# Antibody Fv substitutions against an MmcQ-like protein

The target is an MmcQ-like protein from Bacteroidota.

Target sequence: MVNSQTVRNIALSLEGTVELPHFEKTSFRLKKKIYATMDEKMQVVTIKLNEIDQSIFVAIDKVMIYRVPNKWGLKGWTIIDLKKVNMELLEEALGKAWQTLKGA

Starting Fv, numbered sequentially along each chain: VH: QVQLVESGGGSVQPGRSLRLSCEASGFPFSIYTMHWVRQPPGKGLEWVSSIYPVTGSTAYADSVKGRFTISRDNARNSLYLQMNSLRLEDTAFYYCAKFRSLDDDDPDSGDYWGQGTLVTVSS VL: QSVLTQPPSASGTPGQRVTISCSGSSSNIGRFGVYWYQQLPGTAPKLLIYRNSYRPSGVPDRFSGSRSGTSASLAISGLRSEDEADYYCAAREGYYGGPWVFGTGTKVTVL

In silico complex, binder last:
């Protein structure tokens, strides 16, 4: 289980990340683009991964990490259940989403 | 029972290469960050490198950047360290390690070390 | 790269309390806390303390840890001859892609 403050600590440690409100949630952005959102009420983080990374992460545990169930899931948006994920997996997932956006 | 077994150490001249291996068993290797830590004989511990379990992102100590490459094979439960352009100061016991997670809720969280493999760099 | 600074040696007689300091920075101990390791001669390090003060199962409660700001301390109470070993602190310096650092090490001698 990972709490929302730990999510912030990880994301804000990534160079150039800014946290801004996003509707009823919060977002983590690099170069004005969102690479992750956090819904504190539902205890989920949603991150944008490339196709290869999304497939690898989802294969770990499809209940814990899964594609958004609409067209955004096909574009790499991936939901992570904070009640189930350990910090090391979340750290890698957030870092990879940030890294992919940084290199774009 | 958890085991980490290093191999591939030996004596080489400066400028040469060695590849270390670590075989893991008894824990879910494929979901944990793995590390190499070295210790010159009679001296202290020095972190060398880490590799994340899923995408294989890496980190290196400044003293080895550009010369050493960490890698893993999750299907074989194996960790590797390719050491190129070896120097006298690389002489050390090299440990394969998994560190205790900061996450207290992880029931598989443990701190595991191998017994080390000796690398000697001498002319 | 950062360094965690420890005294090179400490000593005590059986039954005494020995403390070992570890000096770090806001980028490591101050942010991520500290790990403590015991290394008996000829063996791999063994974890004594994580998250500043938590003991893994099987570590005696005579080993205790604390952190104040960017510094940490390991205490060994009821010192025993088998505690004669090298002790290292360790910490992270970042989340994703960040390095780890070990302390300079402290040799504990039981007189």
């Amino acid at each position: 289980m990972v709490n929302s403050q730990t999510v912030r600590n990880i994301a804000l440690s990534l160079e150039g990340t800014v946290e801004l409100p996003h509707f009823e949630k919060t977002s983590f952005r690099l170069k004005k683009k969102i690479y992750a959102t956090m819904d504190e009420k539902m205890q989920v983080v949603t991150i944008k991964l490339n196709e290869i990374d999304q497939s690898i992460f989802v294969a770990i545990d499809k209940v814990m990490i899964y594609r958004v169930p609409n067209k955004w899931g096909l574009k790499g948006w991936t939901i992570i259940d904070l009640k189930k994920v350990n910090m090391e997996l979340l750290e890698e997932a957030l870092g990879k989403a940030w890294q992919t956006l940084k290199g774009a | 029972q958890v085991q980490l077994v290093e191999s591939g150490g030996g004596s080489v001249q400066p400028g040469r290469s060695l590849r270390l291996s670590c075989e893991a068993s008894g824990f879910p290797f494929s979901i944990y960050t793995m590390h190499w830590v070295r210790q010159p004989p009679g001296k202290g511990l020095e972190w060398v490198s880490s590799i994340y379990p899923v995408t294989g992102s890496t980190a290196y100590a400044d003293s080895v950047k550009g010369r050493f490459t960490i890698s893993r094979d999750n299907a074989r439960n194996s960790l590797y360290l390719q050491m190129n352009s070896l120097r006298l100061e690389d002489t050390a016991f090299y440990y394969c390690a998994k560190f205790r997670s900061l996450d207290d809720d992880d029931p598989d969280s443990g701190d595991y070390w191998g017994q080390g493999t000796l690398v000697t760099v001498s002319s | 790269q950062s360094v965690l600074t420890q005294p090179p040696s400490a000593s005590g007689t059986p039954g005494q309390r020995v403390t070992i300091s570890c000096s770090g920075s806001s980028s490591n101990i101050g942010r991520f806390g500290v790990y403590w390791y015991q290394q008996l001669p000829g063996t791999a390090p063994k974890l004594l303390i994580y998250r500043n003060s938590y003991r893994p199962s099987g570590v005696p409660d005579r080993f205790s840890g604390s952190r104040s700001g960017t510094s940490a301390s390991l205490a060994i109470s009821g010192l025993r001859s088998e505690d004669e070993a090298d002790y290292y602190c360790a910490a992270r310096e970042g989340y994703y892609g960040g390095p780890w650092v070990f302390g300079t090490g402290t040799k504990v001698t039981v007189l």

All structures and binding outcomes described here are computed, and none is measured.

## Trial 1: VL Val34 to Ala

This substitution is predicted to impair binding and is dropped. Neither side chain makes steady contact with the target, yet VL Tyr96 loses its hydrogen bonds to target Glu91 and Gln99. The effect is presumably indirect, with valine perhaps supporting the neighbouring loops better than the smaller alanine.

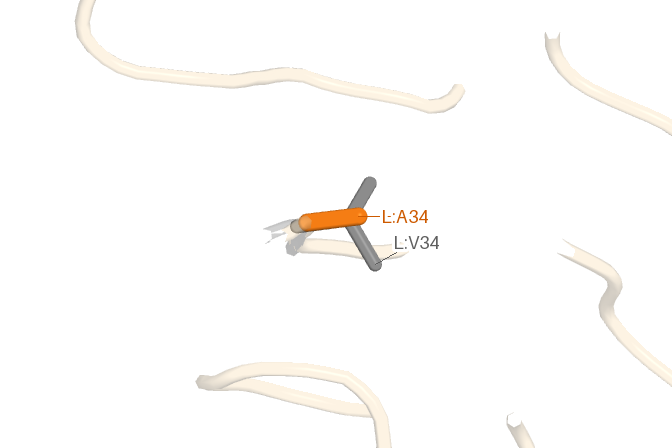
VL Val34 to Ala, with the old binder laid onto the new pose, the old side chain gray and the new orange; target residues, blue in close-ups, are too distant to appear. Dashes in these pictures mark polar contacts in a single prediction; the text counts only contacts that most of the models share.

## Trial 2: VH Thr55 to Asp and VH Asp103 to Thr

The pair greatly underperforms in silico and is discarded. VH Thr55 rests against target Phe57 and Lys96 and hydrogen-bonds to Glu92, while VH Asp103 only grazes the region around target Met87. The variant has no reliable pose. An aspartate beside target Glu92 could be repelled, but neither substitution is tested alone.

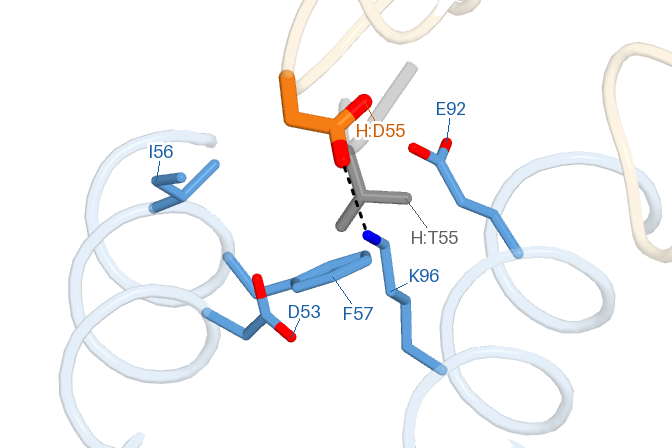
VH Thr55 to Asp, with target Asp53, Ile56, Phe57, Glu92 and Lys96.

## Trial 3: VH Asp103 to Glu and VL Arg92 to Ser

Predicted binding is impaired, so the working design stays unchanged. The longer VH Glu103 reaches target Asn86 and Met87, hydrogen-bonding to the latter's backbone. However, VL Ser92 gives up arginine's salt bridge to target Glu91, and VL Tyr96 shifts from target Glu92, Gly95 and Gln99 toward Met87 and Glu88. These losses may outweigh the gains.

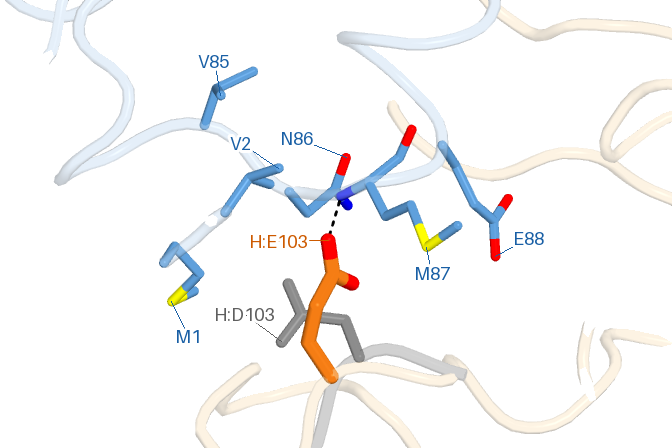
VH Asp103 to Glu, near target Met1, Asn86, Met87 and Glu88.

## Trial 4: VL Tyr54 to Asn

The variant performs about as well as the working design in silico and is not adopted. Neither residue at this CDR-L2 position steadily touches the target, which probably explains why removing the ring matters so little.

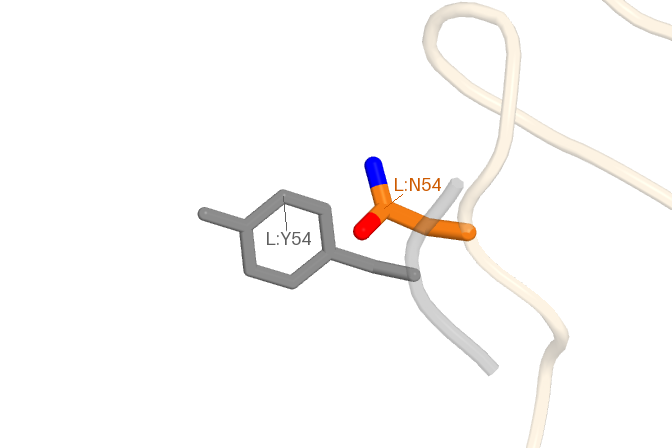
VL Tyr54 to Asn, with no target residue close enough to draw.

## Trial 5: VH Tyr32 to Asp and VH Leu102 to Met

Together these are predicted to impair binding, and neither is kept. VH Met102 lies against target Met87 just as leucine does, while VH Asp32 loses tyrosine's faint contact with target Glu88. That glutamate gains bonds to VH Ser101 and VL Arg92 but loses one to the VH Thr33 backbone, and VH Val54 leaves target Ile56. Added negative charge near target Glu88 may be unfavorable, though the mixed contacts do not settle the cause.

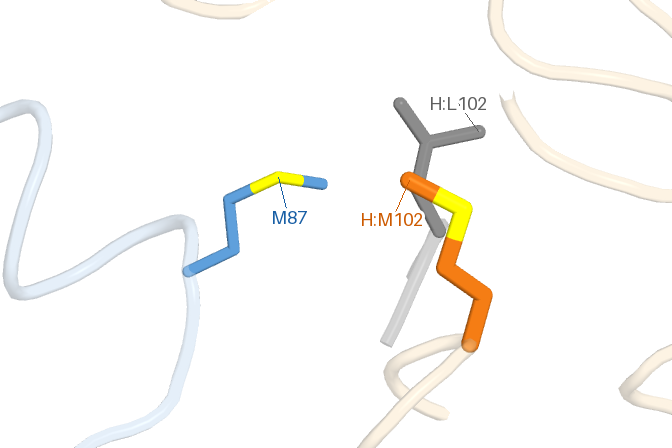
VH Leu102 to Met, beside target Met87.

## Trial 6: VH Tyr52 to Phe

Phenylalanine underperforms in silico, so tyrosine stays. In CDR-H2, VH Tyr52 lies against target Glu91 and Glu92 and hydrogen-bonds to Glu91. Phenylalanine keeps only the Glu92 contact, and VL Tyr95 also loses target Asn9, Ile10 and Glu91. Since only a hydroxyl is removed, its bond likely helps seat the Fv.

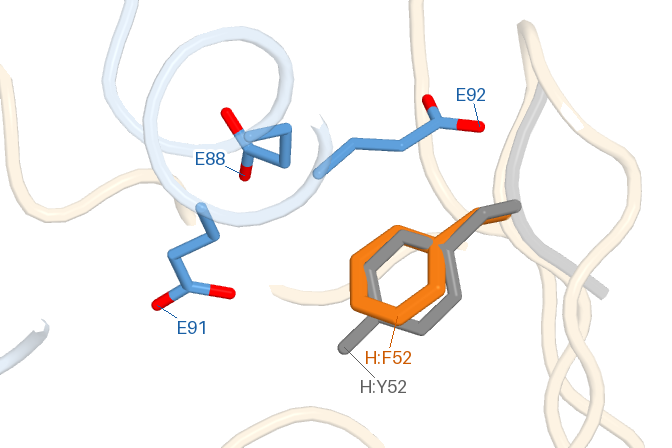
VH Tyr52 to Phe, with target Glu88, Glu91 and Glu92.

## Trial 7: VH Pro53 to Tyr and VL Tyr96 to His

A large impairment of binding is predicted, and both are rejected. In the working design, VH Pro53 touches target Glu92, while VL Tyr96 covers target Leu14, Glu92 and Gly95 and hydrogen-bonds to Glu91 and Gln99. The variant cannot be placed with confidence. Replacing the compact, rigid proline could distort CDR-H2, and histidine may cover less surface than tyrosine.

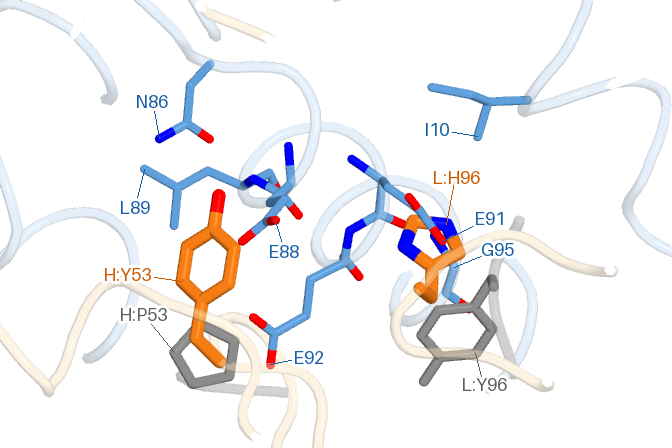
VL Tyr96 to His and VH Pro53 to Tyr, overlaid on the earlier pose near target Glu88, Glu91, Glu92 and Gly95.

## Trial 8: VL Arg31 to Val

This variant outperforms the starting Fv in silico and becomes the working design. The CDR-L1 arginine touches target Ser13, whereas valine makes no steady contact. VL Tyr95 also loses its packing against target Glu91, and VL Tyr96 its backbone hydrogen bond to that residue. These changes are all losses and do not explain the improvement.

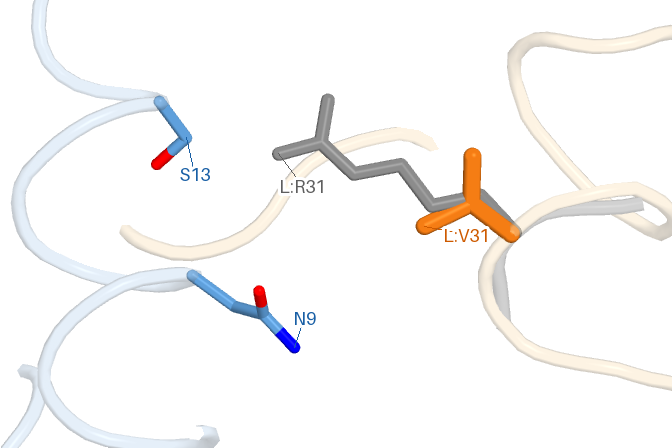
VL Arg31 to Val, with target Asn9 and Ser13.

## Trial 9: VH Ser57 to Gly and VL Tyr96 to Leu

The combination underperforms by a wide margin in silico and is set aside. VH Gly57 loses serine's marginal contacts with target Lys96 and Gln99. VL Leu96 still meets target Leu14 and Glu91, and regains the backbone bond to Glu91, but no longer reaches Glu92, Gly95 or Gln99. Losing tyrosine's ring and hydroxyl is a plausible cause, although glycine may also loosen CDR-H2, where VH Val54 loses target Ile56.

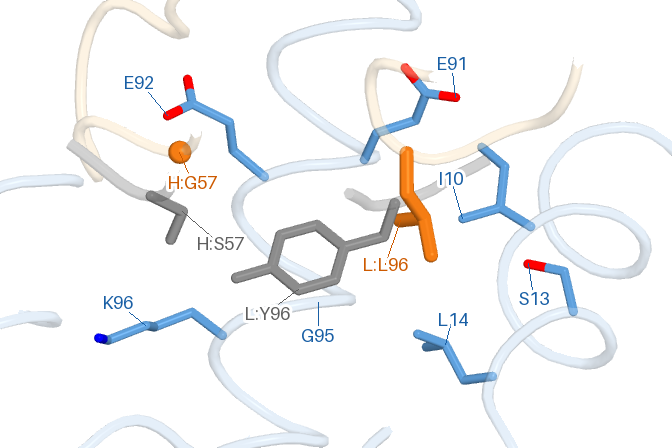
VL Tyr96 to Leu and VH Ser57 to Gly, near target Leu14, Glu91, Glu92, Gly95 and Lys96.

## Trial 10: VH Ile31 to Met and VL Arg92 to Asn

These substitutions are predicted to impair binding severely and are dropped. VH Met31 reaches target Leu89, where isoleucine has no steady contact, but VL Asn92 forfeits the salt bridge to target Glu91. Hydrogen bonds from VH Asp103 to target Met87 and from VL Tyr96 to target Gln99 also disappear. Together with trial 3, this suggests that the salt bridge matters, though neither trial isolates it.

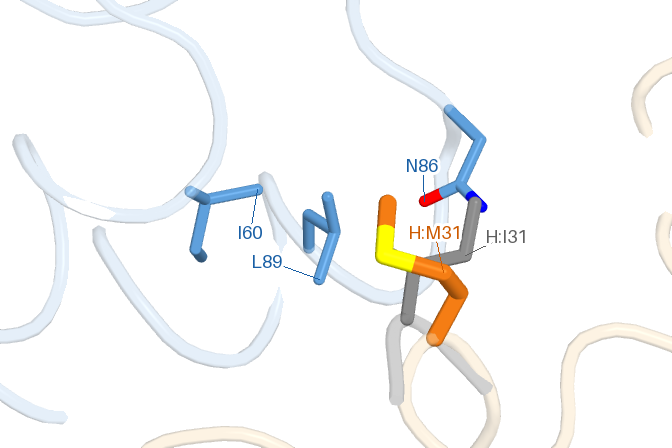
VH Ile31 to Met, with target Ile60, Asn86 and Leu89.

## Trial 11: VH Thr33 to Lys and VL Gly97 to Leu

Binding is predicted to improve, and both enter the working design. VH Thr33 by now only brushes target Glu88; lysine packs against it and forms a backbone hydrogen bond. Positive charge may suit this acidic patch, although no salt bridge appears. VL position 97 makes no steady target contact before or after, but leucine could contribute by restraining CDR-L3.

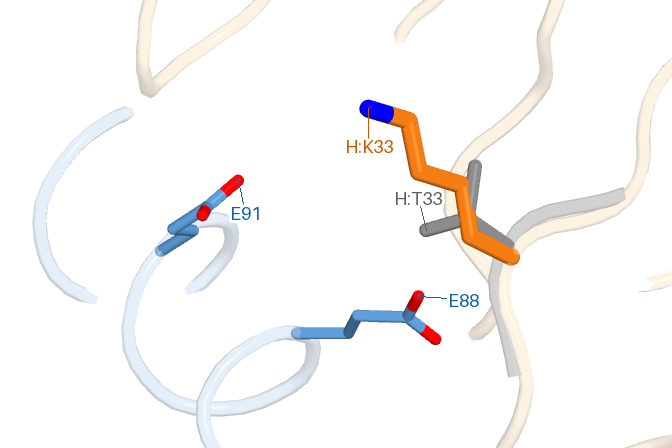
VH Thr33 to Lys, with target Glu88 and Glu91.

## Trial 12: VH Lys33 to Asn and VH Arg100 to Lys

The pair outperforms the working design in silico and is carried forward. VH Asn33 stays against target Glu88 without the backbone bond, and neither residue at VH position 100 has a steady target contact. Nearby, VH Ile31 gains a backbone hydrogen bond to target Asn86 and contact with Leu89, while VH Pro53 meets target Glu88. Either substitution may improve how the loops fit, and a positive charge at VH position 33 appears unnecessary.

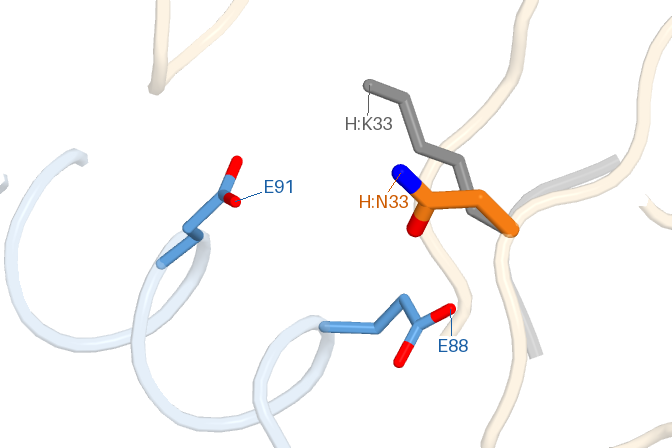
VH Lys33 to Asn, with target Glu88 and Glu91.

## Trial 13: VH Thr55 to Asn and VH Asp103 to Tyr

In silico, this variant underperforms heavily and is rejected. VH Thr55 contacts target Asp53, Phe57 and Lys96 and bonds to Glu92, while VH Asp103 bonds to the target Met87 backbone. No trustworthy pose emerges for their replacements. Asparagine is neutral, so the repulsion proposed in trial 2 cannot apply. Losing threonine's shape and hydroxyl could explain both results, but so could losing VH Asp103.

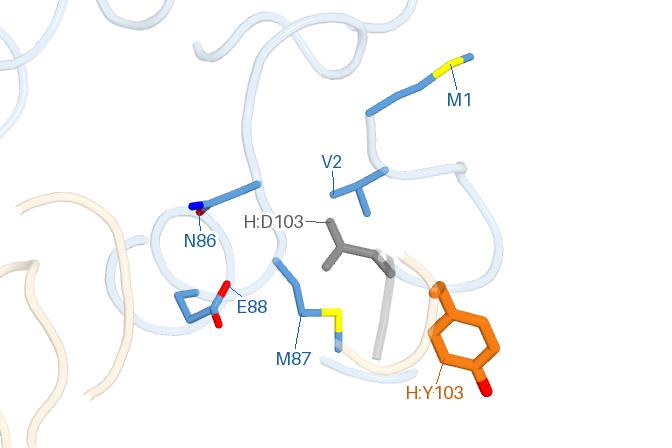
VH Asp103 to Tyr, overlaid on the earlier pose near target Met1, Asn86, Met87 and Glu88.

## Trial 14: VH Tyr32 to Phe and VH Pro53 to Glu

Predicted binding is sharply impaired, leaving the working design as it is. VH Tyr32 only skims target Asn86 and Glu88, and VH Pro53 sits against target Glu88. The variant's pose is too uncertain to interpret. As in trial 7, removing proline may disturb CDR-H2, and here the new glutamate could also repel target Glu88.

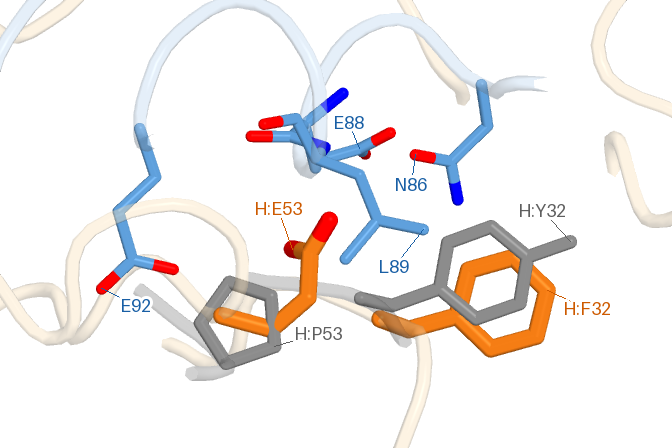
VH Pro53 to Glu and VH Tyr32 to Phe, overlaid on the earlier pose with target Asn86, Glu88, Leu89 and Glu92.

## Trial 15: VH Tyr52 to Phe and VH Asp103 to Ser

The variant strongly underperforms in silico and is not kept. Both positions retain their packing, but VH Phe52 loses the hydrogen bond to target Glu91, and VH Ser103 the one to the target Met87 backbone. VH Ser101 also loses its bond to target Glu88. Removing a like charge near that glutamate and gaining contacts between VH Asp105 and target Met1 apparently fail to compensate. The drop exceeds that in trial 6, hinting that VH Asp103 contributes, although the working design has changed since then.

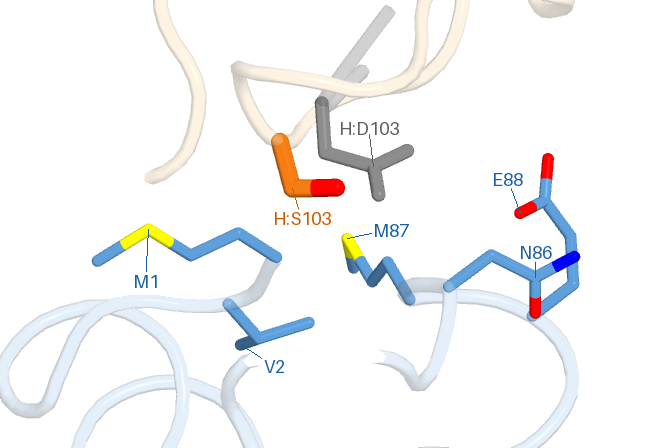
VH Asp103 to Ser, near target Met1, Asn86, Met87 and Glu88.

## The final design

The best design comes from trial 12 and carries VH Thr33 to Asn, VH Arg100 to Lys, VL Arg31 to Val and VL Gly97 to Leu. It far outperforms the starting Fv in silico, with a confidently predicted interface.

Final sequence: VH: QVQLVESGGGSVQPGRSLRLSCEASGFPFSIYNMHWVRQPPGKGLEWVSSIYPVTGSTAYADSVKGRFTISRDNARNSLYLQMNSLRLEDTAFYYCAKFKSLDDDDPDSGDYWGQGTLVTVSS VL: QSVLTQPPSASGTPGQRVTISCSGSSSNIGVFGVYWYQQLPGTAPKLLIYRNSYRPSGVPDRFSGSRSGTSASLAISGLRSEDEADYYCAAREGYYLGPWVFGTGTKVTVL

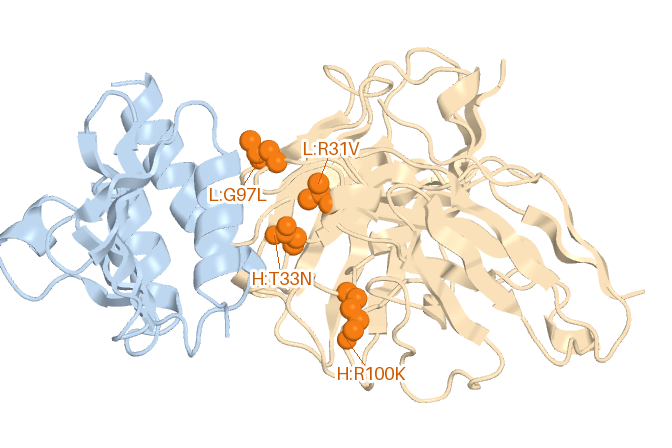
The final complex, with the target pale blue, the binder pale orange and the side chains that differ from the start as orange spheres.

## What this target wants from a binder

The predictions favor hydrogen-bond donors and a well-placed positive charge facing the target's acidic helix. VH Tyr52 and VL Arg92 engage target Glu91, VH Thr55 and the adjoining backbone bond to target Glu92, and VH Asn33 and Ser101 meet target Glu88. Of these, only the VH Tyr52 hydroxyl is tested in isolation.

Around that polar core, the predictions favor nonpolar and aromatic packing: VH Val54 on target Ile56, Phe57 and Ile60; VH Leu102 and VL Tyr95 on target Met87; and VL Tyr96 on target Leu14, Glu92 and Gly95.

They argue against removing the VH Tyr52 hydroxyl or shrinking VL Val34. Paired substitutions also caution against adding acids near the target's glutamates, or replacing VH Pro53, VH Thr55, VH Asp103, VL Arg92 or VL Tyr96. The predicted gains come from positions with light or no target contact, with the central side chains left in place.